Mutating a minibinder against ethanolamine-phosphate cytidylyltransferase

The target is ethanolamine-phosphate cytidylyltransferase from Rhodobacterales: MTTVFTEGVFDLLHANHLRLLSEARAMGTRLIVGVTPDEDAIAYKRRPILTLPERMDHVRATGMADLVVECPTMFGAHLSADFLDRHGIGLVVYGGTGWEDFYRVPIARGIFRRVPYHAGISTSMILARIAERGEGDSKH

The starting binder, our first reference, is: MSEKAKENFKSFVRANLDALKRFNKEGEEELEIIVLFIASLLGFIELHGGKEDAEEVLEEFKEDADDEEDRRLVEEVIDEIREVLEDR

Modelled complex:
Amino acid sequence: MTTVFTEGVFDLLHANHLRLLSEARAMGTRLIVGVTPDEDAIAYKRRPILTLPERMDHVRATGMADLVVECPTMFGAHLSADFLDRHGIGLVVYGGTGWEDFYRVPIARGIFRRVPYHAGISTSMILARIAERGEGDSKH
Amino acid sequence: MSEKAKENFKSFVRANLDALKRFNKEGEEELEIIVLFIASLLGFIELHGGKEDAEEVLEEFKEDADDEEDRRLVEEVIDEIREVLEDR
């Protein structure tokens, strides 16, 4: 029985997010998803469009997570042994590169795995289509 | 799509619509948020398949919409999903 943990900002879930959750779920018997707090997301990316509760609700609504939690802060901290032990986490999955310092405990335990980023329908493609139509739409 | 996936899709649509209702309709942020909502639904459909089942669910949300503004939003989402899913 393996509890898997993965984390991210998960701001308006798209194909890459959903694929990550599906792959992480398939690697174990239970999936816990950590959602990055607004302050951490702002510091290294940008302010999320959705609030932390909204982003957590979206992850719950996928039906892929057995538990959704606020992710521990990433600044000045790391994914601690206490957090992993408290939740019985046996595998940590990340869908990107970098962050070795944040993940140093699961790496040292040999329970860290990266999964590849998957290409798919992108927000850029949708935005371009809407921009081509938007000014001609009588809805405004 | 399976019955479970359909139930999950309904929950996912509801969560997205509830989030959108919190945003004021001012400026470019409204457009960007609608785009991200559409991308989220397309991602679910891409992962689980069953675009006809997904369209049925979205039509139910349109028919059950609380007001005309919500109905128009769902109609726009349905139209855009159909266009993106039409491949050459």
């Amino acid at each position: 029985m393996t509890t898997v943990f993965t984390e991210g900002v998960f701001d308006l879930l798209h194909a890459n997010h959903l694929r990550l959750l599906s792959e992480a779920r398939a690697m174990g018997t239970r999936l816990i998803v950590g959602v990055t707090p607004d302050e951490d997301a702002i510091a290294y990316k940008r302010r999320p469009i959705l609030t932390l509760p909204e982003r957590m609700d979206h992850v719950r609504a996928t039906g892929m997570a057995d538990l959704v939690v606020e992710c521990p802060t990433m600044f000045g901290a790391h994914l601690s042994a206490d957090f992993l032990d408290r939740h019985g986490i046996g595998l940590v999955v990340y869908g990107g590169t970098g962050w070795e310092d944040f993940y140093r405990v699961p790496i040292a335990r040999g329970i860290f795995r990266r999964v590849p980023y998957h290409a798919g329908i992108s927000t850029s493609m949708i935005l371009a289509r809407i921009a081509e139509r938007g000014e001609g739409d009588s809805k405004h | 799509m399976s019955e479970k996936a359909k139930e999950n899709f309904k929950s996912f649509v509801r969560a997205n619509l509830d989030a959108l209702k919190r945003f004021n309709k001012e400026g470019e942020e409204e457009l960007e948020i609608i785009v991200l909502f559409i991308a989220s639904l397309l991602g679910f459909i891409e992962l689980h398949g069953g675009k006809e089942d997904a369209e049925e669910v979205l039509e139910e949300f349109k028919e059950d919409a609380d007001d005309e503004e919500d109905r128009r939003l769902v109609e726009e989402v349905i139209d855009e999903i159909r266009e993106v899913l039409e491949d050459r």

All structures and binding changes here are computed predictions, not lab measurements.

The first mutant is N8S+F37Q+I38V+L47I. The binder's Asn8, in helix 1, touches target Thr62. In helix 2, Phe37 has no steady partner, Ile38 meets target Ile126, and Leu47 rests on target Leu18, Ser22 and Met64. If only improvements are worth keeping, does this mutant qualify?

Prediction: It doesn't; binding goes down. No reliable placement emerges, so there are no new contacts to explain the loss.

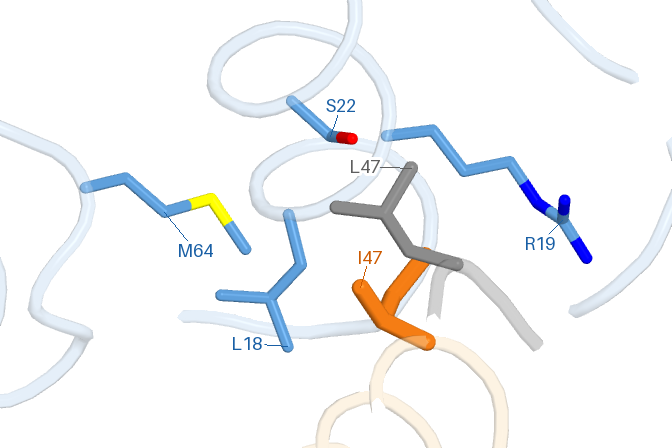
L47I near target Leu18, Arg19, Ser22 and Met64, with the old side chain gray, the new one orange and target residues blue. The close-ups each come from a single predicted structure, whose polar contacts are dashed; the text follows the consensus of the predictions, so the two can differ.

Does N16Q+F37Y+E76D improve recognition of the target? The binder's Asn16, in helix 1, lies against target His58, while Phe37 and helix 4's Glu76 make no lasting contact.

Prediction: No, recognition worsens. The substitutions are conservative, yet the docking is too uncertain to show which one matters.

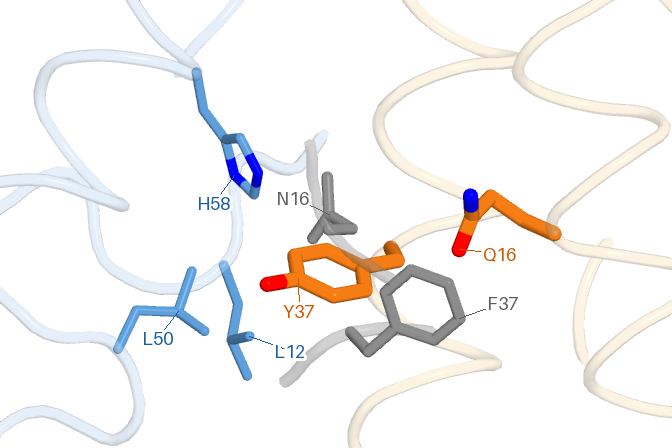
F37Y and N16Q with target Leu12, Leu50 and His58.

Is binding impaired by A15V+L47F+D87E? In helix 1, binder Ala15 touches target His58 and forms a backbone hydrogen bond to it. Leu47 occupies the target's Leu18 patch, and Asp87, in helix 4, has no steady partner.

Prediction: Not at all; it is greatly enhanced, and this becomes the reference. Val15 contacts target Asp57 and His58, Phe47 adds target Arg19 to leucine's contacts, and Glu87 forms a salt bridge with target Arg129. Binder Phe37 also settles onto target Leu12 and Ile49. Fuller packing and a longer acidic side chain may both help, but their shares can't be separated.

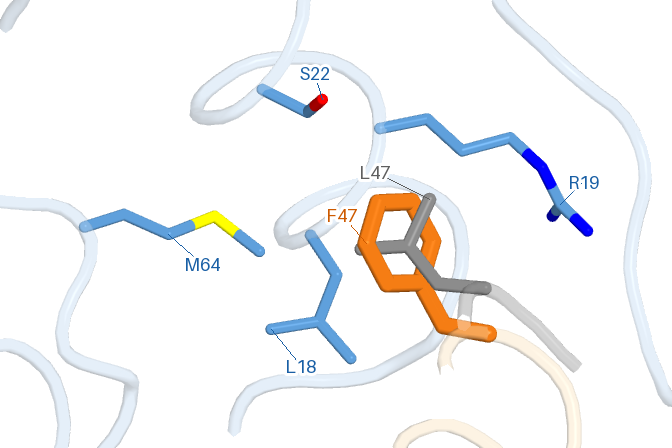
L47F with target Leu18, Arg19, Ser22 and Met64.

Next is L31E+S40K+D79E. In helix 2, binder Leu31 covers target Leu127 and Ile130, and Ser40 hydrogen-bonds to the backbone of target Leu13. Asp79, in helix 4, has no regular contact. Which binds more tightly, mutant or reference?

Prediction: The reference, by a wide margin. Glu31 only grazes target Ile130, and Glu79 finds no partner. Lys40 bonds to the target's Asp11 backbone instead and touches Leu12 and His58. Putting charges against these nonpolar surfaces is probably costly.

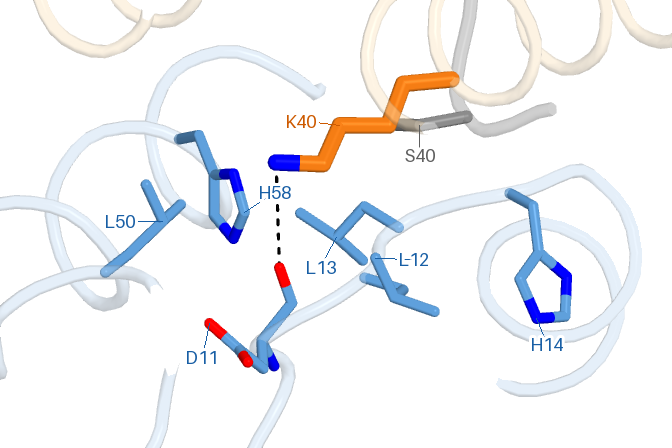
S40K with target Asp11, Leu12, Leu13, His14, Leu50 and His58.

Is A19I+S40D+F44L a poorer binder than the reference? Binder Ala19, in helix 1, brushes target Leu50 and Glu54. In helix 2, Ser40 holds its backbone bond and Phe44 leans on target Leu18.

Prediction: Yes, a much poorer one. Ile19 presses on target Leu50, Glu54 and His58, but Asp40 loses the hydrogen bond and Leu44 hardly reaches target Leu18. The binder shifts, perhaps because the larger isoleucine needs room.

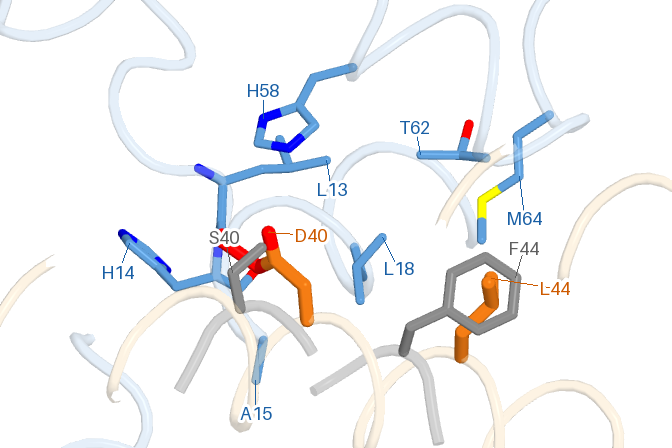
S40D and F44L with target Leu13, His14, Ala15, Leu18, His58, Thr62 and Met64.

Does L31E+E32W+F44N, all in helix 2, make the binder bind better? Leu31 sits on target Leu127 and Ile130, Glu32 skims target Leu127, and Phe44 meets target Leu18.

Prediction: No, it binds far worse. Trp32 finds target Ile49, but the binder moves, Glu31 loses contact and Asn44 keeps only a faint touch. Making two hydrophobic contacts polar likely costs more than tryptophan returns.

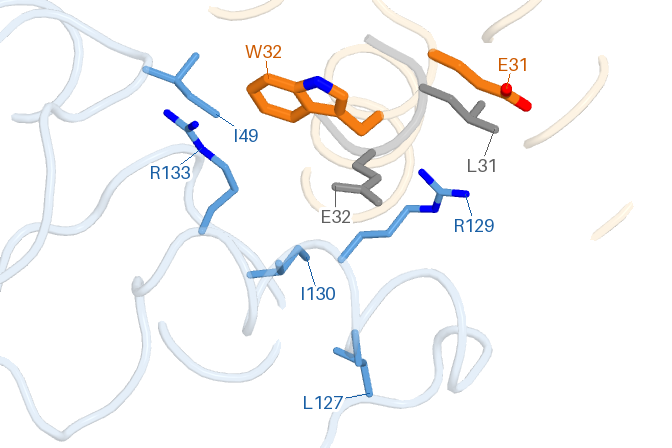
L31E and E32W with target Ile49, Leu127, Arg129, Ile130 and Arg133.

Binder Ala39, in helix 2, only just reaches target Thr123 and Ile126. Does A39N earn a place by improving binding?

Prediction: It does; binding goes up, and this is the new reference. Asn39 nestles against target Ile126, and binder Ala19 now rests on target Glu54. Asparagine seems to fill space that alanine left open.

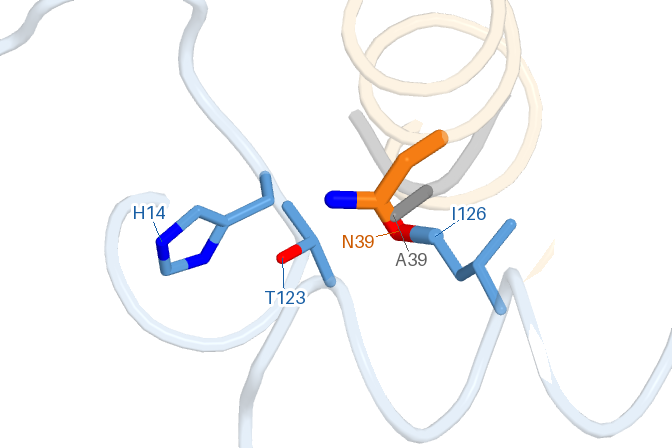
A39N with target His14, Thr123 and Ile126.

Does A19S+V35A+L36K+V84I improve recognition? Ala19 touches target Glu54. In helix 2, Val35 contacts target Ile126 and Leu127, and Leu36 contacts target Thr123. Val84, in helix 4, has no steady partner.

Prediction: Yes, recognition improves, and all four mutations join the reference. Ser19 hydrogen-bonds to target Glu54 and His58, Ala35 keeps both of valine's partners, and Ile84 reaches target Arg129. Lys36 lies along target Ile49, though close to the like-charged target Arg46. The new hydrogen bonds are a plausible gain, but any one mutation could be a passenger.

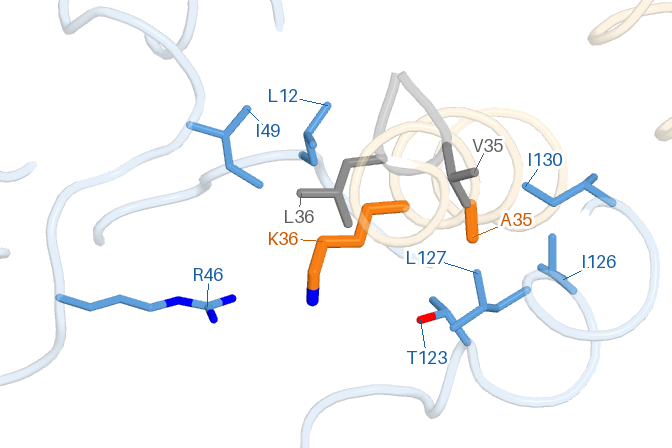
V35A and L36K with target Leu12, Arg46, Ile49, Thr123, Ile126, Leu127 and Ile130.

Is binding impaired by S11K+V15G+G43S? In helix 1, Ser11 touches target Ala61, and Val15 packs against target His58 and Ala61. Gly43, in helix 2, lightly contacts target Ala15 and Leu18.

Prediction: Yes, impaired. Lys11 scarcely meets target Ala61, and Gly15 retains only a backbone bond to target His58. Ser43 gains target His14 and a bond to the target's Ala15 backbone. Lost packing in helix 1 is the likelier cause, and glycine may also loosen that helix.

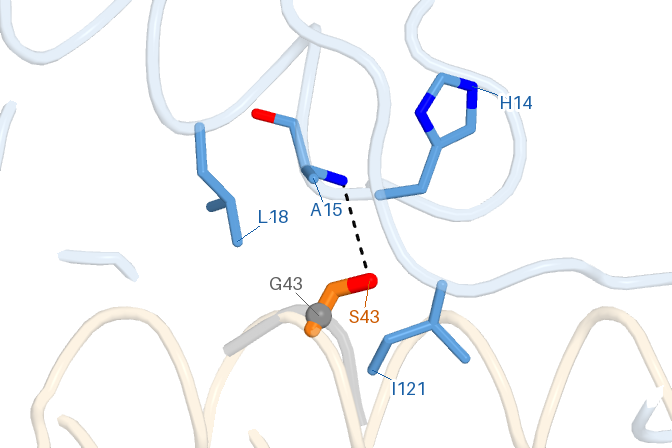
G43S with target His14, Ala15, Leu18 and Ile121.

Binder His48, in helix 2, has only a glancing contact with target Met64. Which binds more tightly, H48F or the reference?

Prediction: The reference. Phe48 does pack against target Met64, but binder Phe12 leaves target Thr62, and binder Val15 and Asn16 lose interactions with target His58. Despite some new contacts elsewhere, the local gain appears to unsettle helix 1.

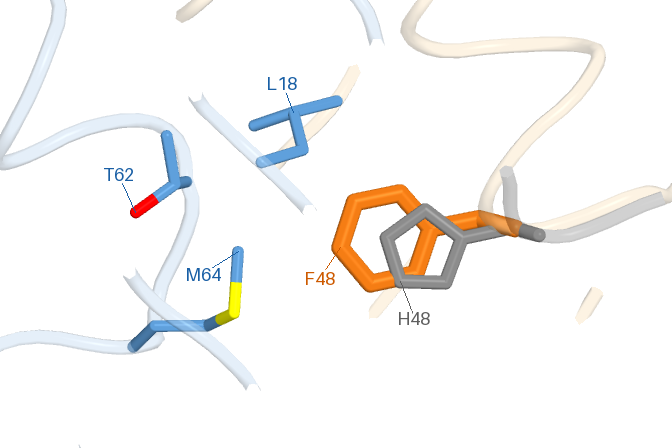
H48F with target Leu18, Thr62 and Met64.

Is S40I a poorer binder than the reference? It replaces the serine that hydrogen-bonds to the target's Leu13 backbone.

Prediction: Yes, far poorer. Ile40 touches target Leu13 but has no hydroxyl to make the bond, and binder Arg22 loses its bond to the target's Ile49 backbone. Together with the lysine and aspartate mutants, this suggests the site needs serine's small size and precise hydrogen bond.

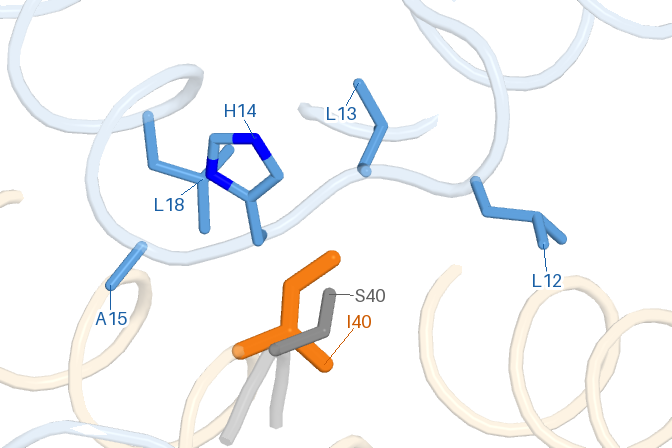
S40I with target Leu12, Leu13, His14, Ala15 and Leu18.

Does L31I+E32V+G43M+E87M strengthen binding? Leu31 now rests on target Ile130 and Ala131, Glu32 on target Leu127, and Gly43 just brushes target Ala15 and Leu18. Glu87 pairs with target Arg129.

Prediction: No, it binds much worse, with no dependable binding arrangement. Methionine could crowd position 43 and cannot form a salt bridge at 87, but no contacts are available to support either explanation.

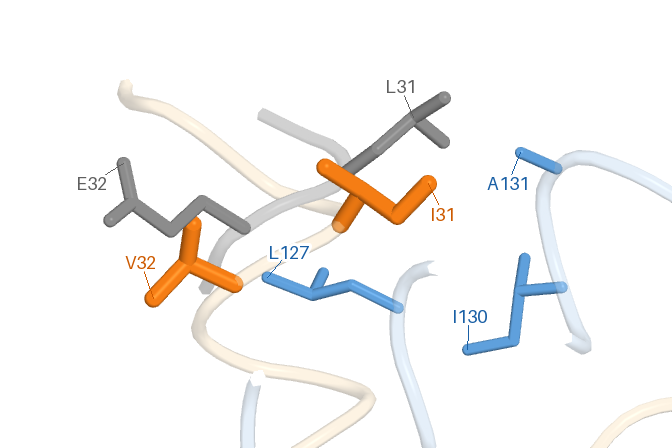
L31I and E32V with target Leu127, Ile130 and Ala131.

Consider F23M+L31K+E83P. Phe23, in helix 1, touches target Ile49, and Leu31 touches target Ile130 and Ala131. Glu83, in helix 4, forms salt bridges with target Arg129 and Arg133. Does this mutant make the cut as an improvement?

Prediction: It doesn't; binding falls sharply. Met23 keeps target Ile49 and adds Leu12, but Lys31 gives up target Ala131 and Pro83 loses both salt bridges. Proline may also distort its helix.

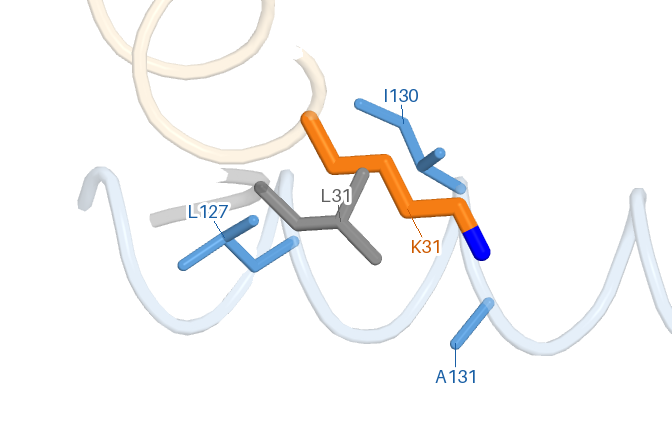
L31K with target Leu127, Ile130 and Ala131.

Does F44L on its own improve recognition? The binder's phenylalanine lies against target Leu18.

Prediction: No, recognition worsens. Leu44 still contacts target Leu18, but nearby binder Phe47 loses target Arg19. The larger ring may help support its neighbor, which would fit the declines in both earlier mutants at this position.

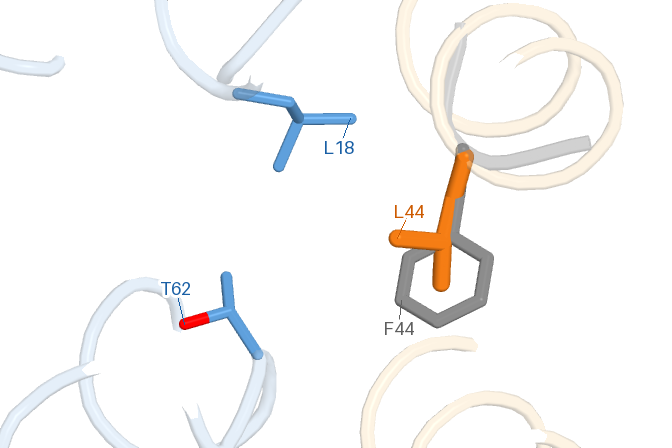
F44L with target Leu18 and Thr62.

Is binding impaired by S19N? Binder Ser19 hydrogen-bonds to target Glu54 and His58.

Prediction: Yes, severely. Asn19 touches target Leu50 and Glu54 but makes neither bond. Binder Asn16 picks up a bond to target His58, while Val15 and Arg22 each lose one. Since alanine is tolerated here and the isoleucine mutant also declined, the space probably suits only small residues.

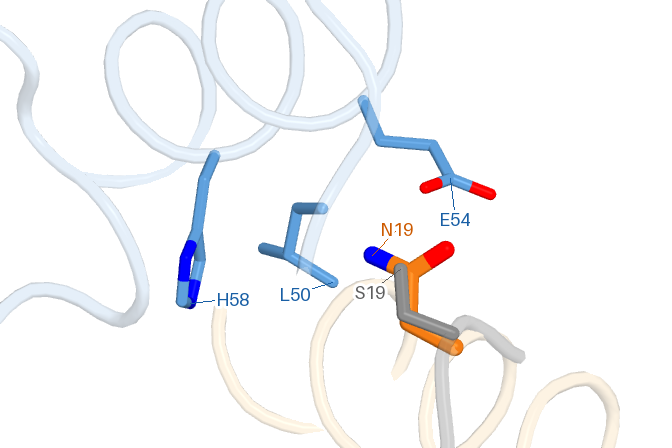
S19N with target Leu50, Glu54 and His58.

Now take V15T+F37K+I38L+E83A. Val15 sits on target His58 and Ala61, Phe37 on target Leu12, Ile49 and Leu50, and Ile38 on target Ile126. Glu83 bridges to target Arg129 and Arg133. Which binds more tightly, mutant or reference?

Prediction: The reference, by far. The mutant has no trustworthy docked structure. Bringing a charge into the hydrophobic cluster at position 37 and removing salt bridges are both plausible causes, though neither is isolated.

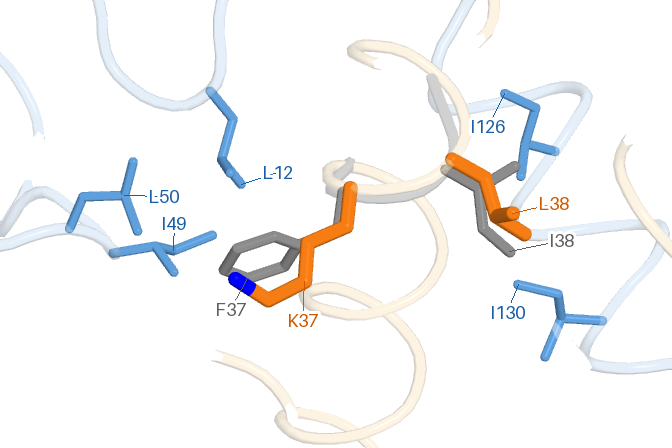
F37K and I38L with target Leu12, Ile49, Leu50, Ile126 and Ile130.

Is G43S+F47M+D66E+D79E a poorer binder than the reference? Gly43 grazes target Ala15 and Leu18, and Phe47 spans target Leu18, Arg19, Ser22 and Met64. Asp66, in a loop, has no steady partner, and Asp79 skims target Arg133.

Prediction: No, it is about equivalent, so the reference stays. Met47 keeps only target Leu18 and Met64, while Ser43 again touches target His14 and bonds to the target's Ala15 backbone. Binder Asn39 gains hydrogen bonds to target Ile121 and Thr123, and the glutamates change little. Polar gains may offset the lost packing.

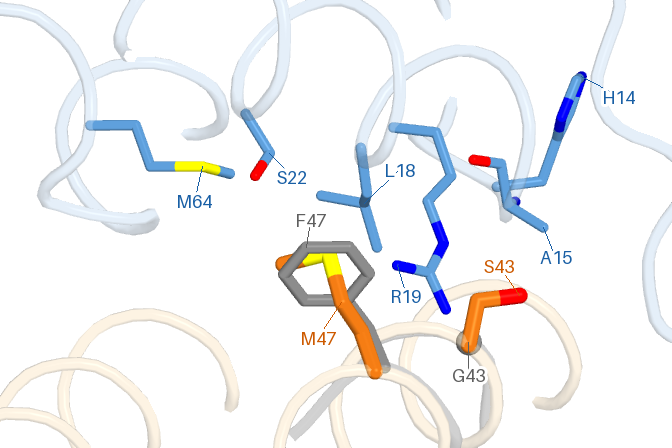
F47M and G43S with target His14, Ala15, Leu18, Arg19, Ser22 and Met64.

The best design carries A15V+A19S+V35A+L36K+A39N+L47F+V84I+D87E. It has a confidently modelled interface and is predicted to bind far better than the start: MSEKAKENFKSFVRVNLDSLKRFNKEGEEELEIIAKFINSLLGFIEFHGGKEDAEEVLEEFKEDADDEEDRRLVEEVIDEIREILEER

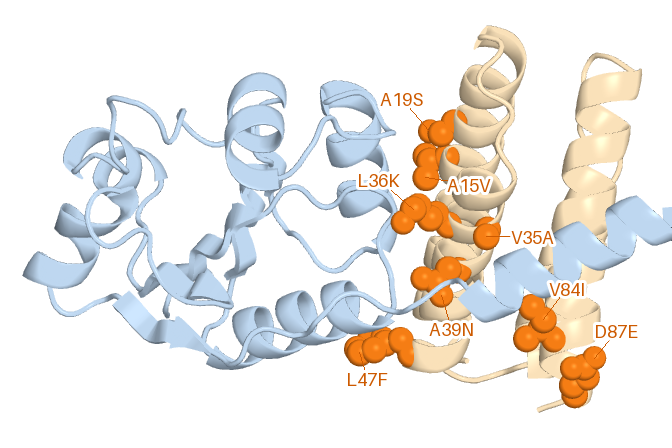
The final complex, with the target pale blue, the binder pale orange and side chains that differ from the start as orange spheres.

So what does this target want? The predictions favor two small polar anchors on the binder: Ser40 for the target's Leu13 backbone, and Ser19 for target Glu54 and His58. Single mutations also support asparagine over alanine at 39, beside target Ile126, and phenylalanine over leucine at 44, on target Leu18.

Around these, on evidence from combined mutations, the predictions favor hydrophobic side chains: Val15 on target His58 and Ala61, Leu31 on target Ile130 and Ala131, Phe37 on target Leu12, Ile49 and Leu50, and phenylalanine, or possibly methionine, at 47 on target Leu18 and Met64. Glutamates at binder positions 80, 83 and 87 complement target Arg129 and Arg133.

The predictions argue against anything larger than serine at 19 or 40, charges at 31 or 37, phenylalanine at 48, and stripping the acids from helix 4. An added contact seems to pay only when the rest of the interface stays seated.